The binder, a helical miniprotein of 72 residues, covers a patch of β-strands and flanking loops on invasion protein B from Roseobacteraceae. Every structure and outcome here comes from computational prediction, with nothing measured in the lab.

Target: MNLKTVLASLSFVAFASQLTAQGVPSLADGSLAMGEAVAPQAEAQAPQTAGEDITSEIIGDWDLQCAASGPEPRPCRLYQLLKDPAGTPIAEVTLFDLAVPEGEAVAGASVIVPLETLLTSQLTVTVDGENARRYPFAFCNQMGCVARIGLSADDIAKYKGGKAAQLTIVPALAPTQVVNINMSLAGFTKAFGKASGEVAE

Starting design: SESVERIKALAREYGGLDPTKLMIAVFQPGFLAGVTFLSDDEIEELFEFFRLYHPDLDEDDFVAYARFFFRR

In silico complex, binder last:
């Protein structure tokens, strides 16, 4: 859509065309990549808003998001945007029950934390100051670094009985320090029950 | 694409599930494995692959579930 604006600012490329005719390797072989226009990518997408592909119900501090259409039972996930004390978004959690359990995991979560997190220190999750568990990061993208969390039935029971979990990460540039991110468990039991089909409505 | 082939591999593993469970069981691991976006062409390719297991699979149902997981 805005290629004309970008091309207008680059309209002086005409002088570059005079010099490209002499390359020993053919430009067709990729020796000099000319670049191919890419539609604006939502690869590091902002989350889709409710009302396109999902329904949204706030339960305590959790956003229960379900597919807006399609056959029953519709898939659902629990979402929480985690903020620092100043109200600035710092992390996010997406959690859902697994349709097919993996080993002991009956639920899974994706946690996105800021870029420049020290990956080798992993993500530590502590429920009400107890039973700390550590999870490796899987990859990073423009949204942040992503940890994959497998949750056993016992882990889910601790979340249901908990008031908050603390997510602990280490900054790569300040590895002697930690960053503690609060994740509320208010409404978790009801939201997870709805997402997993444990609560008939 | 590599995302599509990863999802196809999961579908082969779970192909005996009913169509709704198949989609969810495959898309959850695909999402967790880092598949965060699929183009419309990739979704259509996967739809045709899933129909090998469920020939009566509705395209609108499939697209709704795929978009829920892979258009965030």
């Amino acid at each position: 859509m805005n290629l004309k604006t970008v091309l207008a600012s680059l309209s002086f490329v005409a002088f570059a065309s005079q010099l490209t005719a002499q390359g020993v390797p053919s430009l067709a072989d990729g020796s000099l990549a000319m670049g191919e226009a890419v539609a604006p990518q939502a690869e590091a997408q902002a989350p889709q808003t409710a009302g396109e592909d999902i329904t949204s119900e706030i339960i305590g501090d959790w956003d229960l998001q379900c597919a807006a259409s399609g056959p029953e039972p519709r898939p659902c996930r629990l979402y929480q945007l985690l903020k620092d004390p100043a109200g600035t978004p710092i992390a996010e959690v997406t959690l859902f029950d697994l349709a097919v359990p993996e080993g002991e995991a009956v639920a899974g979560a994706s946690v996105i934390v800021p870029l420049e997190t020290l990956l080798t220190s992993q993500l530590t999750v502590t429920v009400d100051g107890e039973n700390a568990r550590r999870y490796p990061f899987a990859f990073c993208n423009q949204m942040g670094c992503v940890a994959r969390i497998g949750l056993s039935a016992d882990d889910i029971a601790k979340y249901k009985g908990g008031k908050a979990a603390q997510l602990t990460i280490v900054p790569a540039l300040a590895p002697t320090q930690v960053v503690n991110i609060n994740m509320s468990l208010a409404g978790f039991t009801k939201a997870f029950g709805k997402a997993s089909g444990e609560v008939a409505e | 694409s590599e995302s599509v082939e990863r999802i196809k591999a999961l579908a082969r593993e779970y192909g005996g599930l009913d169509p709704t469970k198949l989609m969810i069981a495959v898309f959850q691991p695909g999402f967790l494995a880092g598949v965060t976006f699929l183009s419309d062409d990739e979704i259509e390719e996967l739809f045709e692959f899933f129909r090998l297991y469920h020939p009566d699979l509705d395209e609108d149902d499939f697209v709704a579930y795929a978009r829920f997981f892979f258009r965030r």

At the start, the binder's helix 2 lies over target F96 and the loop that follows it. Helix 4 meets the target's proline-rich loop from S69 to P75 and the strands on either side.

## Design 1

With F31L/R67W, predicted affinity decreases sharply. Binder F31 rests against target F96, while R67 only grazes target D53. The variant has no reliable placement, so the loss of an aromatic pairing is only a possible cause.

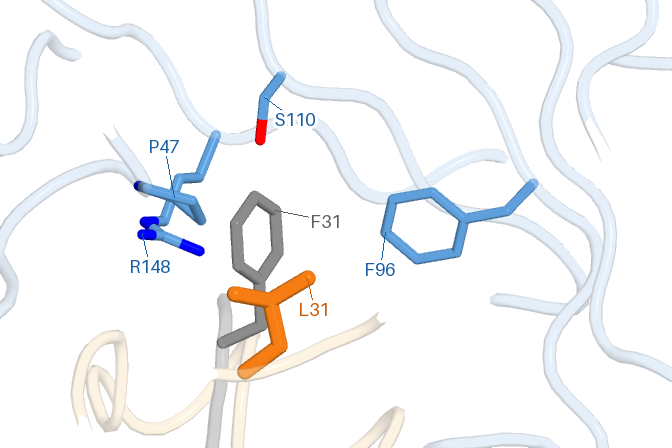
F31L near target F96, S110 and R148, with the old side chain gray, the new one orange and target residues blue. Each close-up shows one of several predicted models, with close polar atoms joined by dashes; the text counts only contacts that most of the models share.

## Design 2

A25Y/F37D comes out far behind in the prediction. Binder A25 sits at the edge of target A99 and V100, and F37 has no lasting target contact. The variant cannot be placed with confidence, and these sparse contacts do not explain the loss.

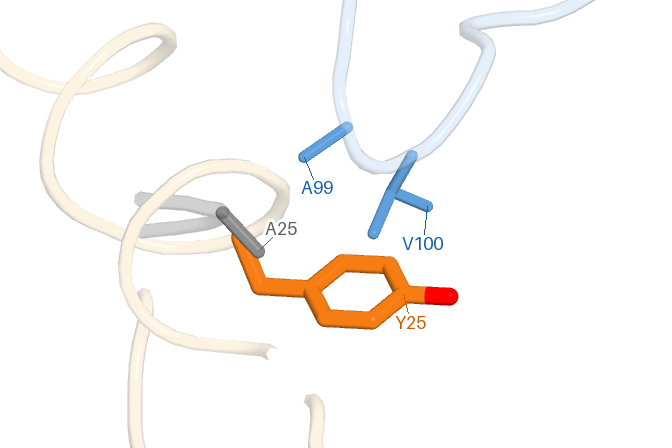
A25Y, laid onto the earlier design's pose, beside target A99 and V100.

## Design 3

For A33E/R72F, the decrease in predicted affinity is large. Binder A33 makes no consistent contact, and R72 only brushes target A46. Both mutations make the binder more negative, but the variant's binding mode is uncertain and the cause stays open.

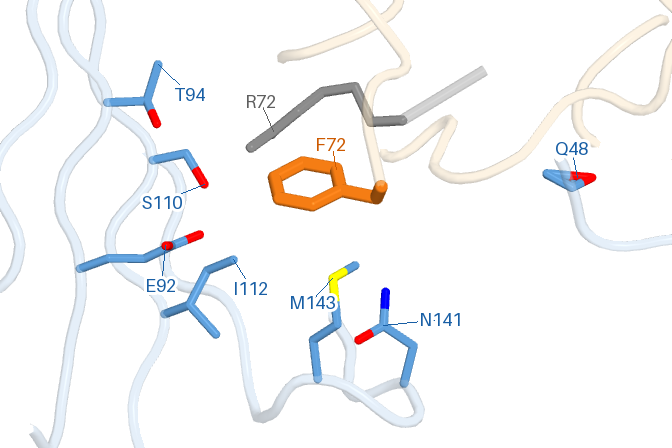
R72F with target Q48, T94, S110 and I112.

## Design 4

Y14V/F68W lands far behind in the prediction. Binder Y14 touches target V100. F68 nestles among target I54, Q65, C66, A67, P75, C76 and R77, and its backbone hydrogen-bonds to R77. An indole may be too large for so enclosed a site, though the variant yields no dependable complex and also loses the ring at 14.

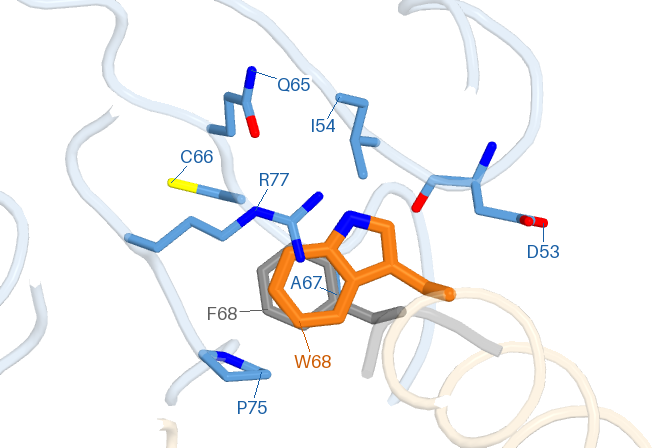
F68W, laid onto the earlier design's pose, among target I54, Q65, P75 and R77.

## Design 5

L32D/F69V decreases predicted affinity steeply. Binder L32 lies against target F96 and R148, and F69 against target P75. Aspartate might seem a partner for the arginine, but it would put a charge beside a phenyl ring, while valine offers the proline less surface. Either could matter, as the variant's placement is unresolved.

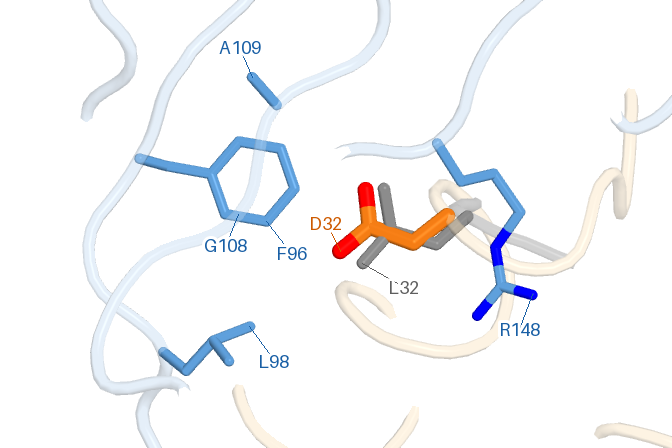
L32D, laid onto the earlier design's pose, near target F96 and R148.

## Design 6

Q28F/R72Y comes out a long way behind in the prediction, with no trustworthy binding mode. Binder Q28 contacts target F96 and L98 and hydrogen-bonds to the backbone of D97 and A99, whereas R72 is peripheral. A phenyl side chain cannot make such bonds, which makes Q28F the likelier cause.

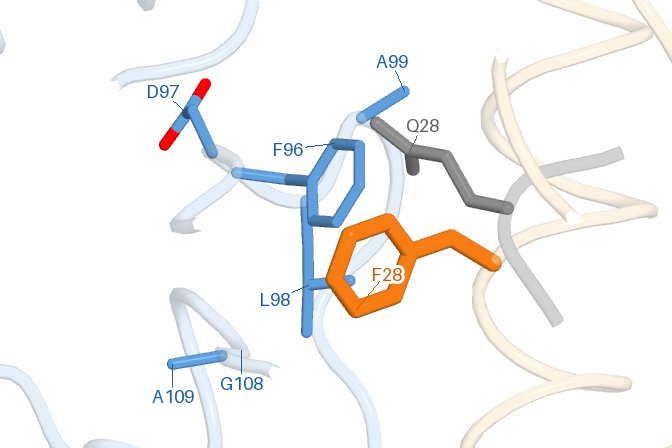
Q28F with target F96, D97, L98 and A99.

## Design 7

Predicted affinity decreases with L32I/R72Q, and the variant's position on the target is uncertain. Isoleucine keeps binder position 32 hydrophobic but branches nearer the backbone, so it may fit target F96 and R148 less well. The loss of R72's charge could also contribute.

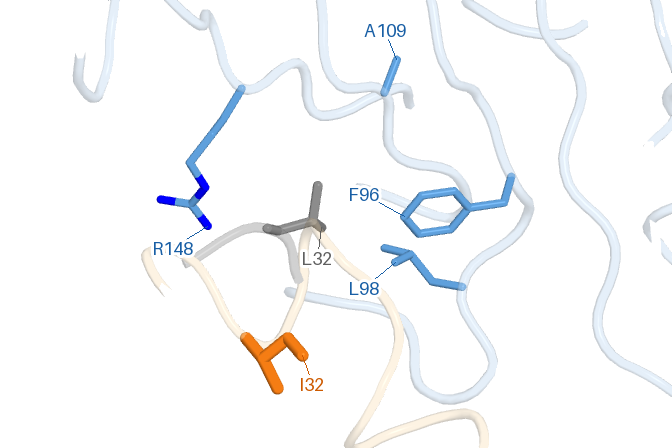
L32I, laid onto the earlier design's pose, near target F96 and R148.

## Design 8

F68Y/R71H falls far behind in the prediction. Binder R71 has no persistent target contact, so suspicion falls on the hydroxyl added to F68, which may find neither room nor a partner between target I54 and P75. No convincing complex emerges to confirm this.

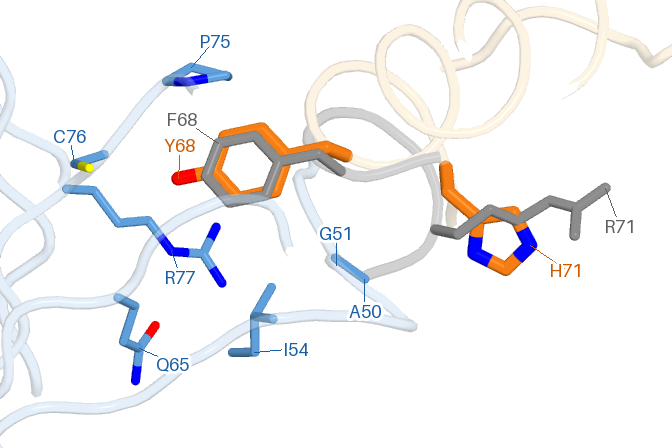
F68Y/R71H with target I54, Q65, P75 and R77.

## Design 9

With F31I/G34A, predicted affinity decreases. The binder gives up the ring that meets target F96, along with a loop glycine that skims target F139. Poorer packing or a stiffer loop could be responsible, but the variant has no settled placement. The starting design is still the running best.

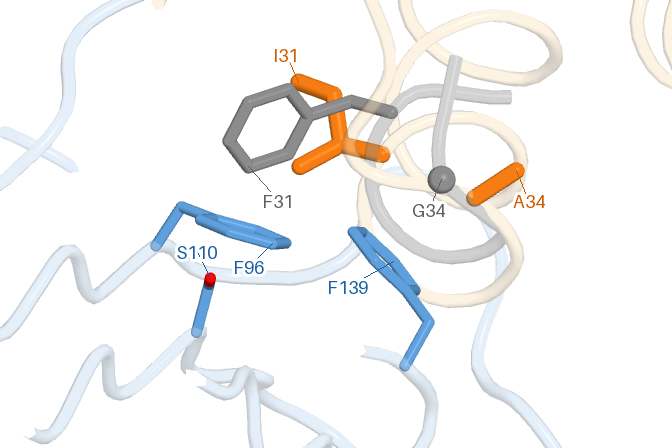
F31I/G34A with target F96, S110 and F139.

## Design 10

I7M/Y65I comes out ahead in the prediction and becomes the running best. Binder position 7 has no steady target contact before or after. Y65 lies along target G70, P71 and P75 and hydrogen-bonds to the backbone of P71 and P73. Isoleucine keeps only the contacts with P71 and P75, and binder T20 now reaches P71 too.

The tyrosine's hydrogen bonds are therefore dispensable here. A compact aliphatic group may let the proline-rich loop settle better, although an indirect effect of M7 cannot be excluded.

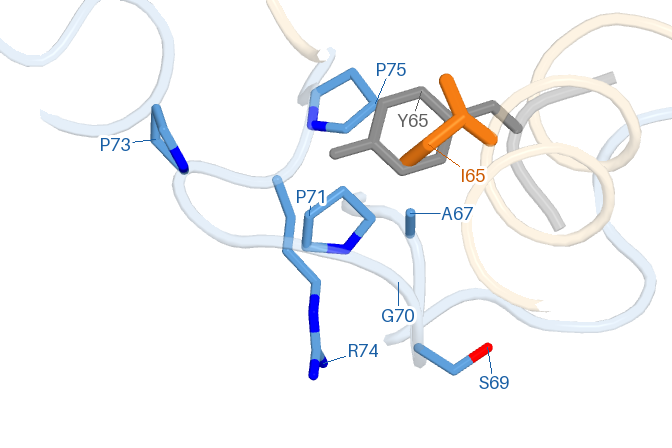
Y65I beside target G70, P71, P73 and P75.

## Design 11

Adding A9E/I65V increases predicted affinity, and both mutations carry into the running best. Binder position 9 stays out of steady contact. V65 keeps target P71 but lets go of P75, while binder D61 gains target G70. The smaller side chain may again ease helix 4 against the loop, though the new charge at 9 could contribute.

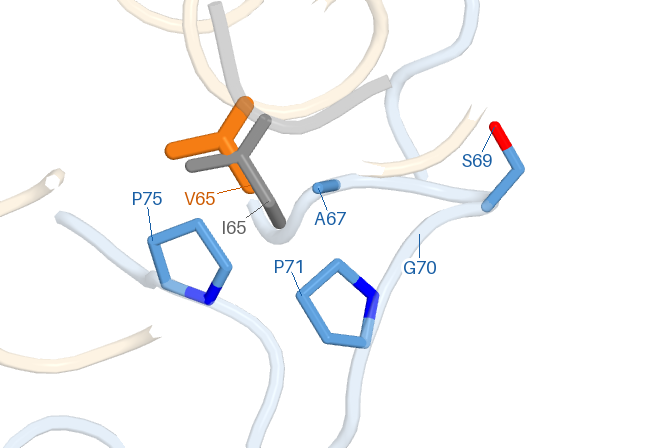
I65V with target G70, P71 and P75.

## Design 12

A25H/P29R comes out ahead in the prediction and takes over as the running best. Where binder A25 only grazed the target, H25 sits against target V100, and binder Y14 loses its contact with that valine. P29 had no steady contact, whereas R29 just reaches target E102.

Histidine offers the valine more surface, and arginine suits the acidic neighbor, although no salt bridge is seen. Removing proline may also relax helix 2. These effects cannot be separated, and since design 2 carried tyrosine at 25, a ring there is no guarantee.

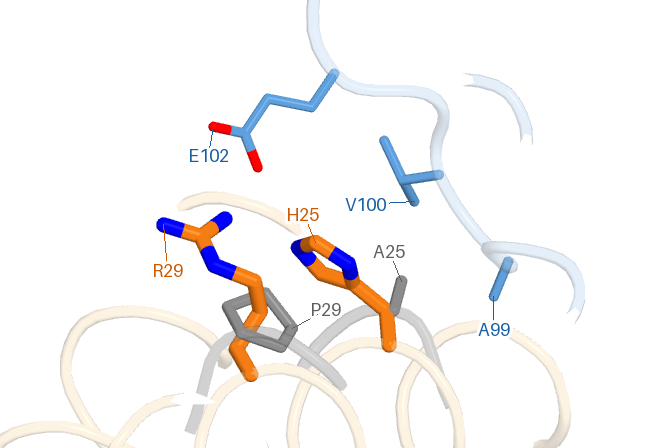
A25H/P29R beside target A99, V100 and E102.

## Design 13

On this background, D61L/F68W decreases predicted affinity markedly. Binder L61 keeps the aspartate's contacts with target G70 and P71. W68 occupies the same site as F68 but loses target Q65 and the backbone hydrogen bond to R77. This suggests that the larger ring seats poorly, consistent with design 4, though the charge removed at 61 may matter too.

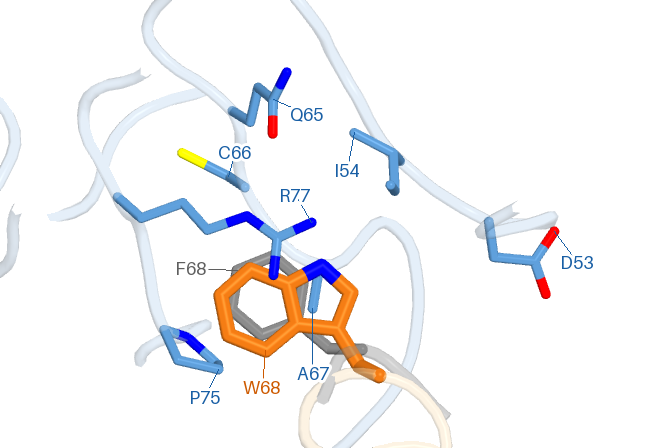
F68W among target I54, Q65, P75 and R77.

## Design 14

L17G/F69Q comes out behind the running best in the prediction. Glycine drops binder L17's slight contact with target V100, and Q69 leaves target P75 and only brushes R77. The binder shifts, so that its I24 loses P75, while its V65 gains P75 and its F31 gains target S110. A polar amide is probably a poor substitute for a ring against proline, and glycine may also loosen its loop.

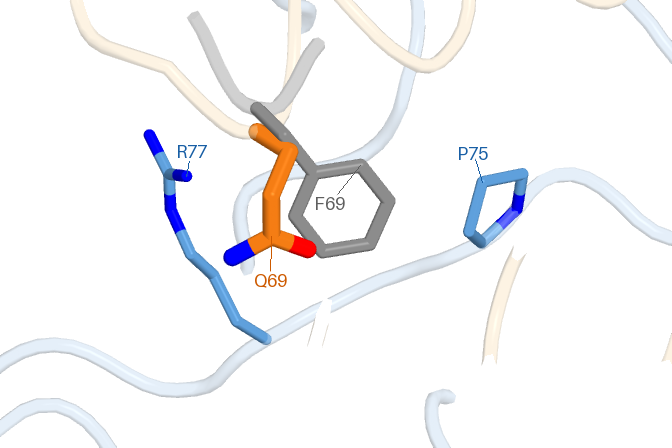
F69Q with target P75 and R77.

## Design 15

F37Y/D61V brings a large decrease in predicted affinity. Unlike F37, binder Y37 contacts target Q45, A46 and P47, while V61 keeps target P71 but loses G70. The added contacts lie on a probably flexible stretch and may be worth little. As in design 13, a hydrophobic residue replaces D61, hinting that aspartate is preferred there.

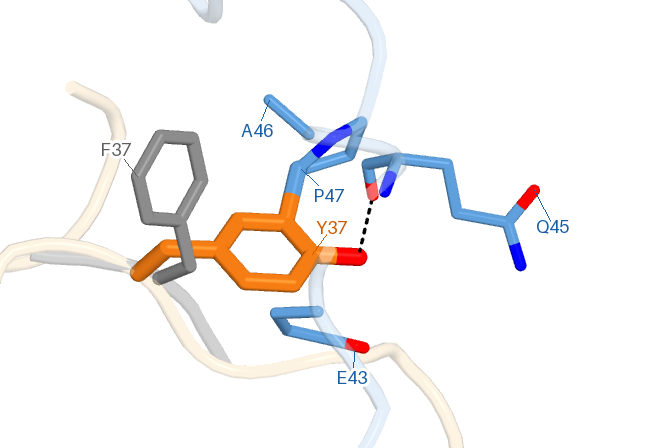
F37Y beside target Q45, A46 and P47.

## Design 16

L17F/Q28N ends up far behind in the prediction. Binder F17 makes fuller contact with target V100 than leucine does. N28 touches target F96 and L98 but loses the hydrogen bonds to the D97 and A99 backbone.

The binder shifts: its K21 and I24 lose target A99, its F31 trades target T94 for S110, and its R29 settles against target E102. Asparagine, one methylene shorter than glutamine, probably cannot reach the backbone, although F17 may share in the displacement.

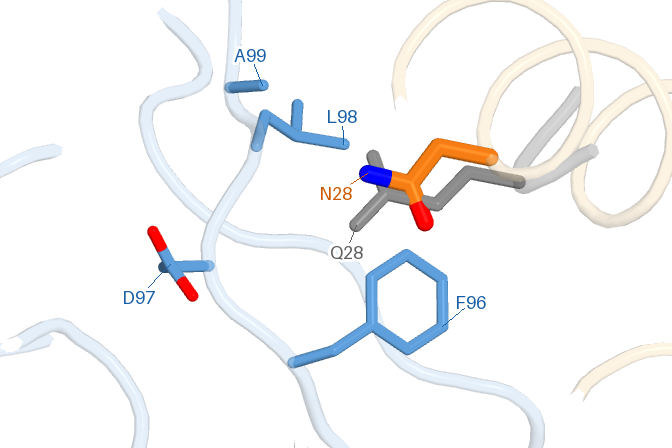
Q28N with target F96, D97, L98 and A99.

## The final design

Design 12 is the overall best. It carries I7M/A9E/A25H/P29R/Y65V and comes out far ahead of the start in the prediction, with a confidently modelled interface.

Final sequence: SESVERMKELAREYGGLDPTKLMIHVFQRGFLAGVTFLSDDEIEELFEFFRLYHPDLDEDDFVAVARFFFRR

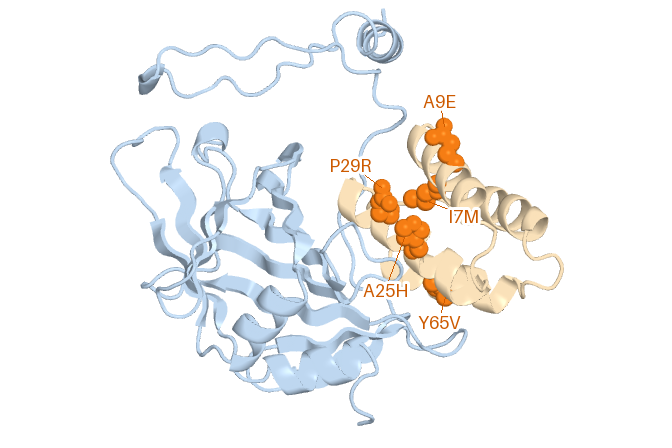
The final complex, with the target pale blue, the binder pale orange and the side chains that differ from the start as orange spheres.

## What this target wants

The predictions favor two anchors, with the caveat that every mutation was tested alongside another. On the binder's helix 4, phenylalanine at 68 fills the site bordered by target I54, Q65, P75 and R77, and F69 covers P75. Against the target loop around P71, the favored binder residues are a small aliphatic one at 65 and aspartate at 61.

On helix 2, the predictions favor glutamine at 28 for its hydrogen bonds to the target's D97 and A99 backbone, with F31 and L32 against target F96. Binder I24 spans target P75 and A99, and the H25/R29 pair extends the edge toward target V100 and E102. In the final model, the binder's tail also engages, with R71 hydrogen-bonding to the target's P47 backbone and R72 forming a salt bridge with target D53.

The predictions argue against enlarging F68, removing or shortening the amide side chain at 28, giving up the rings at 31 and 69, reshaping or charging L32, making 61 hydrophobic, and replacing the terminal arginines. They seem to reward a good fit at the two anchors more than extra contacts around the rim.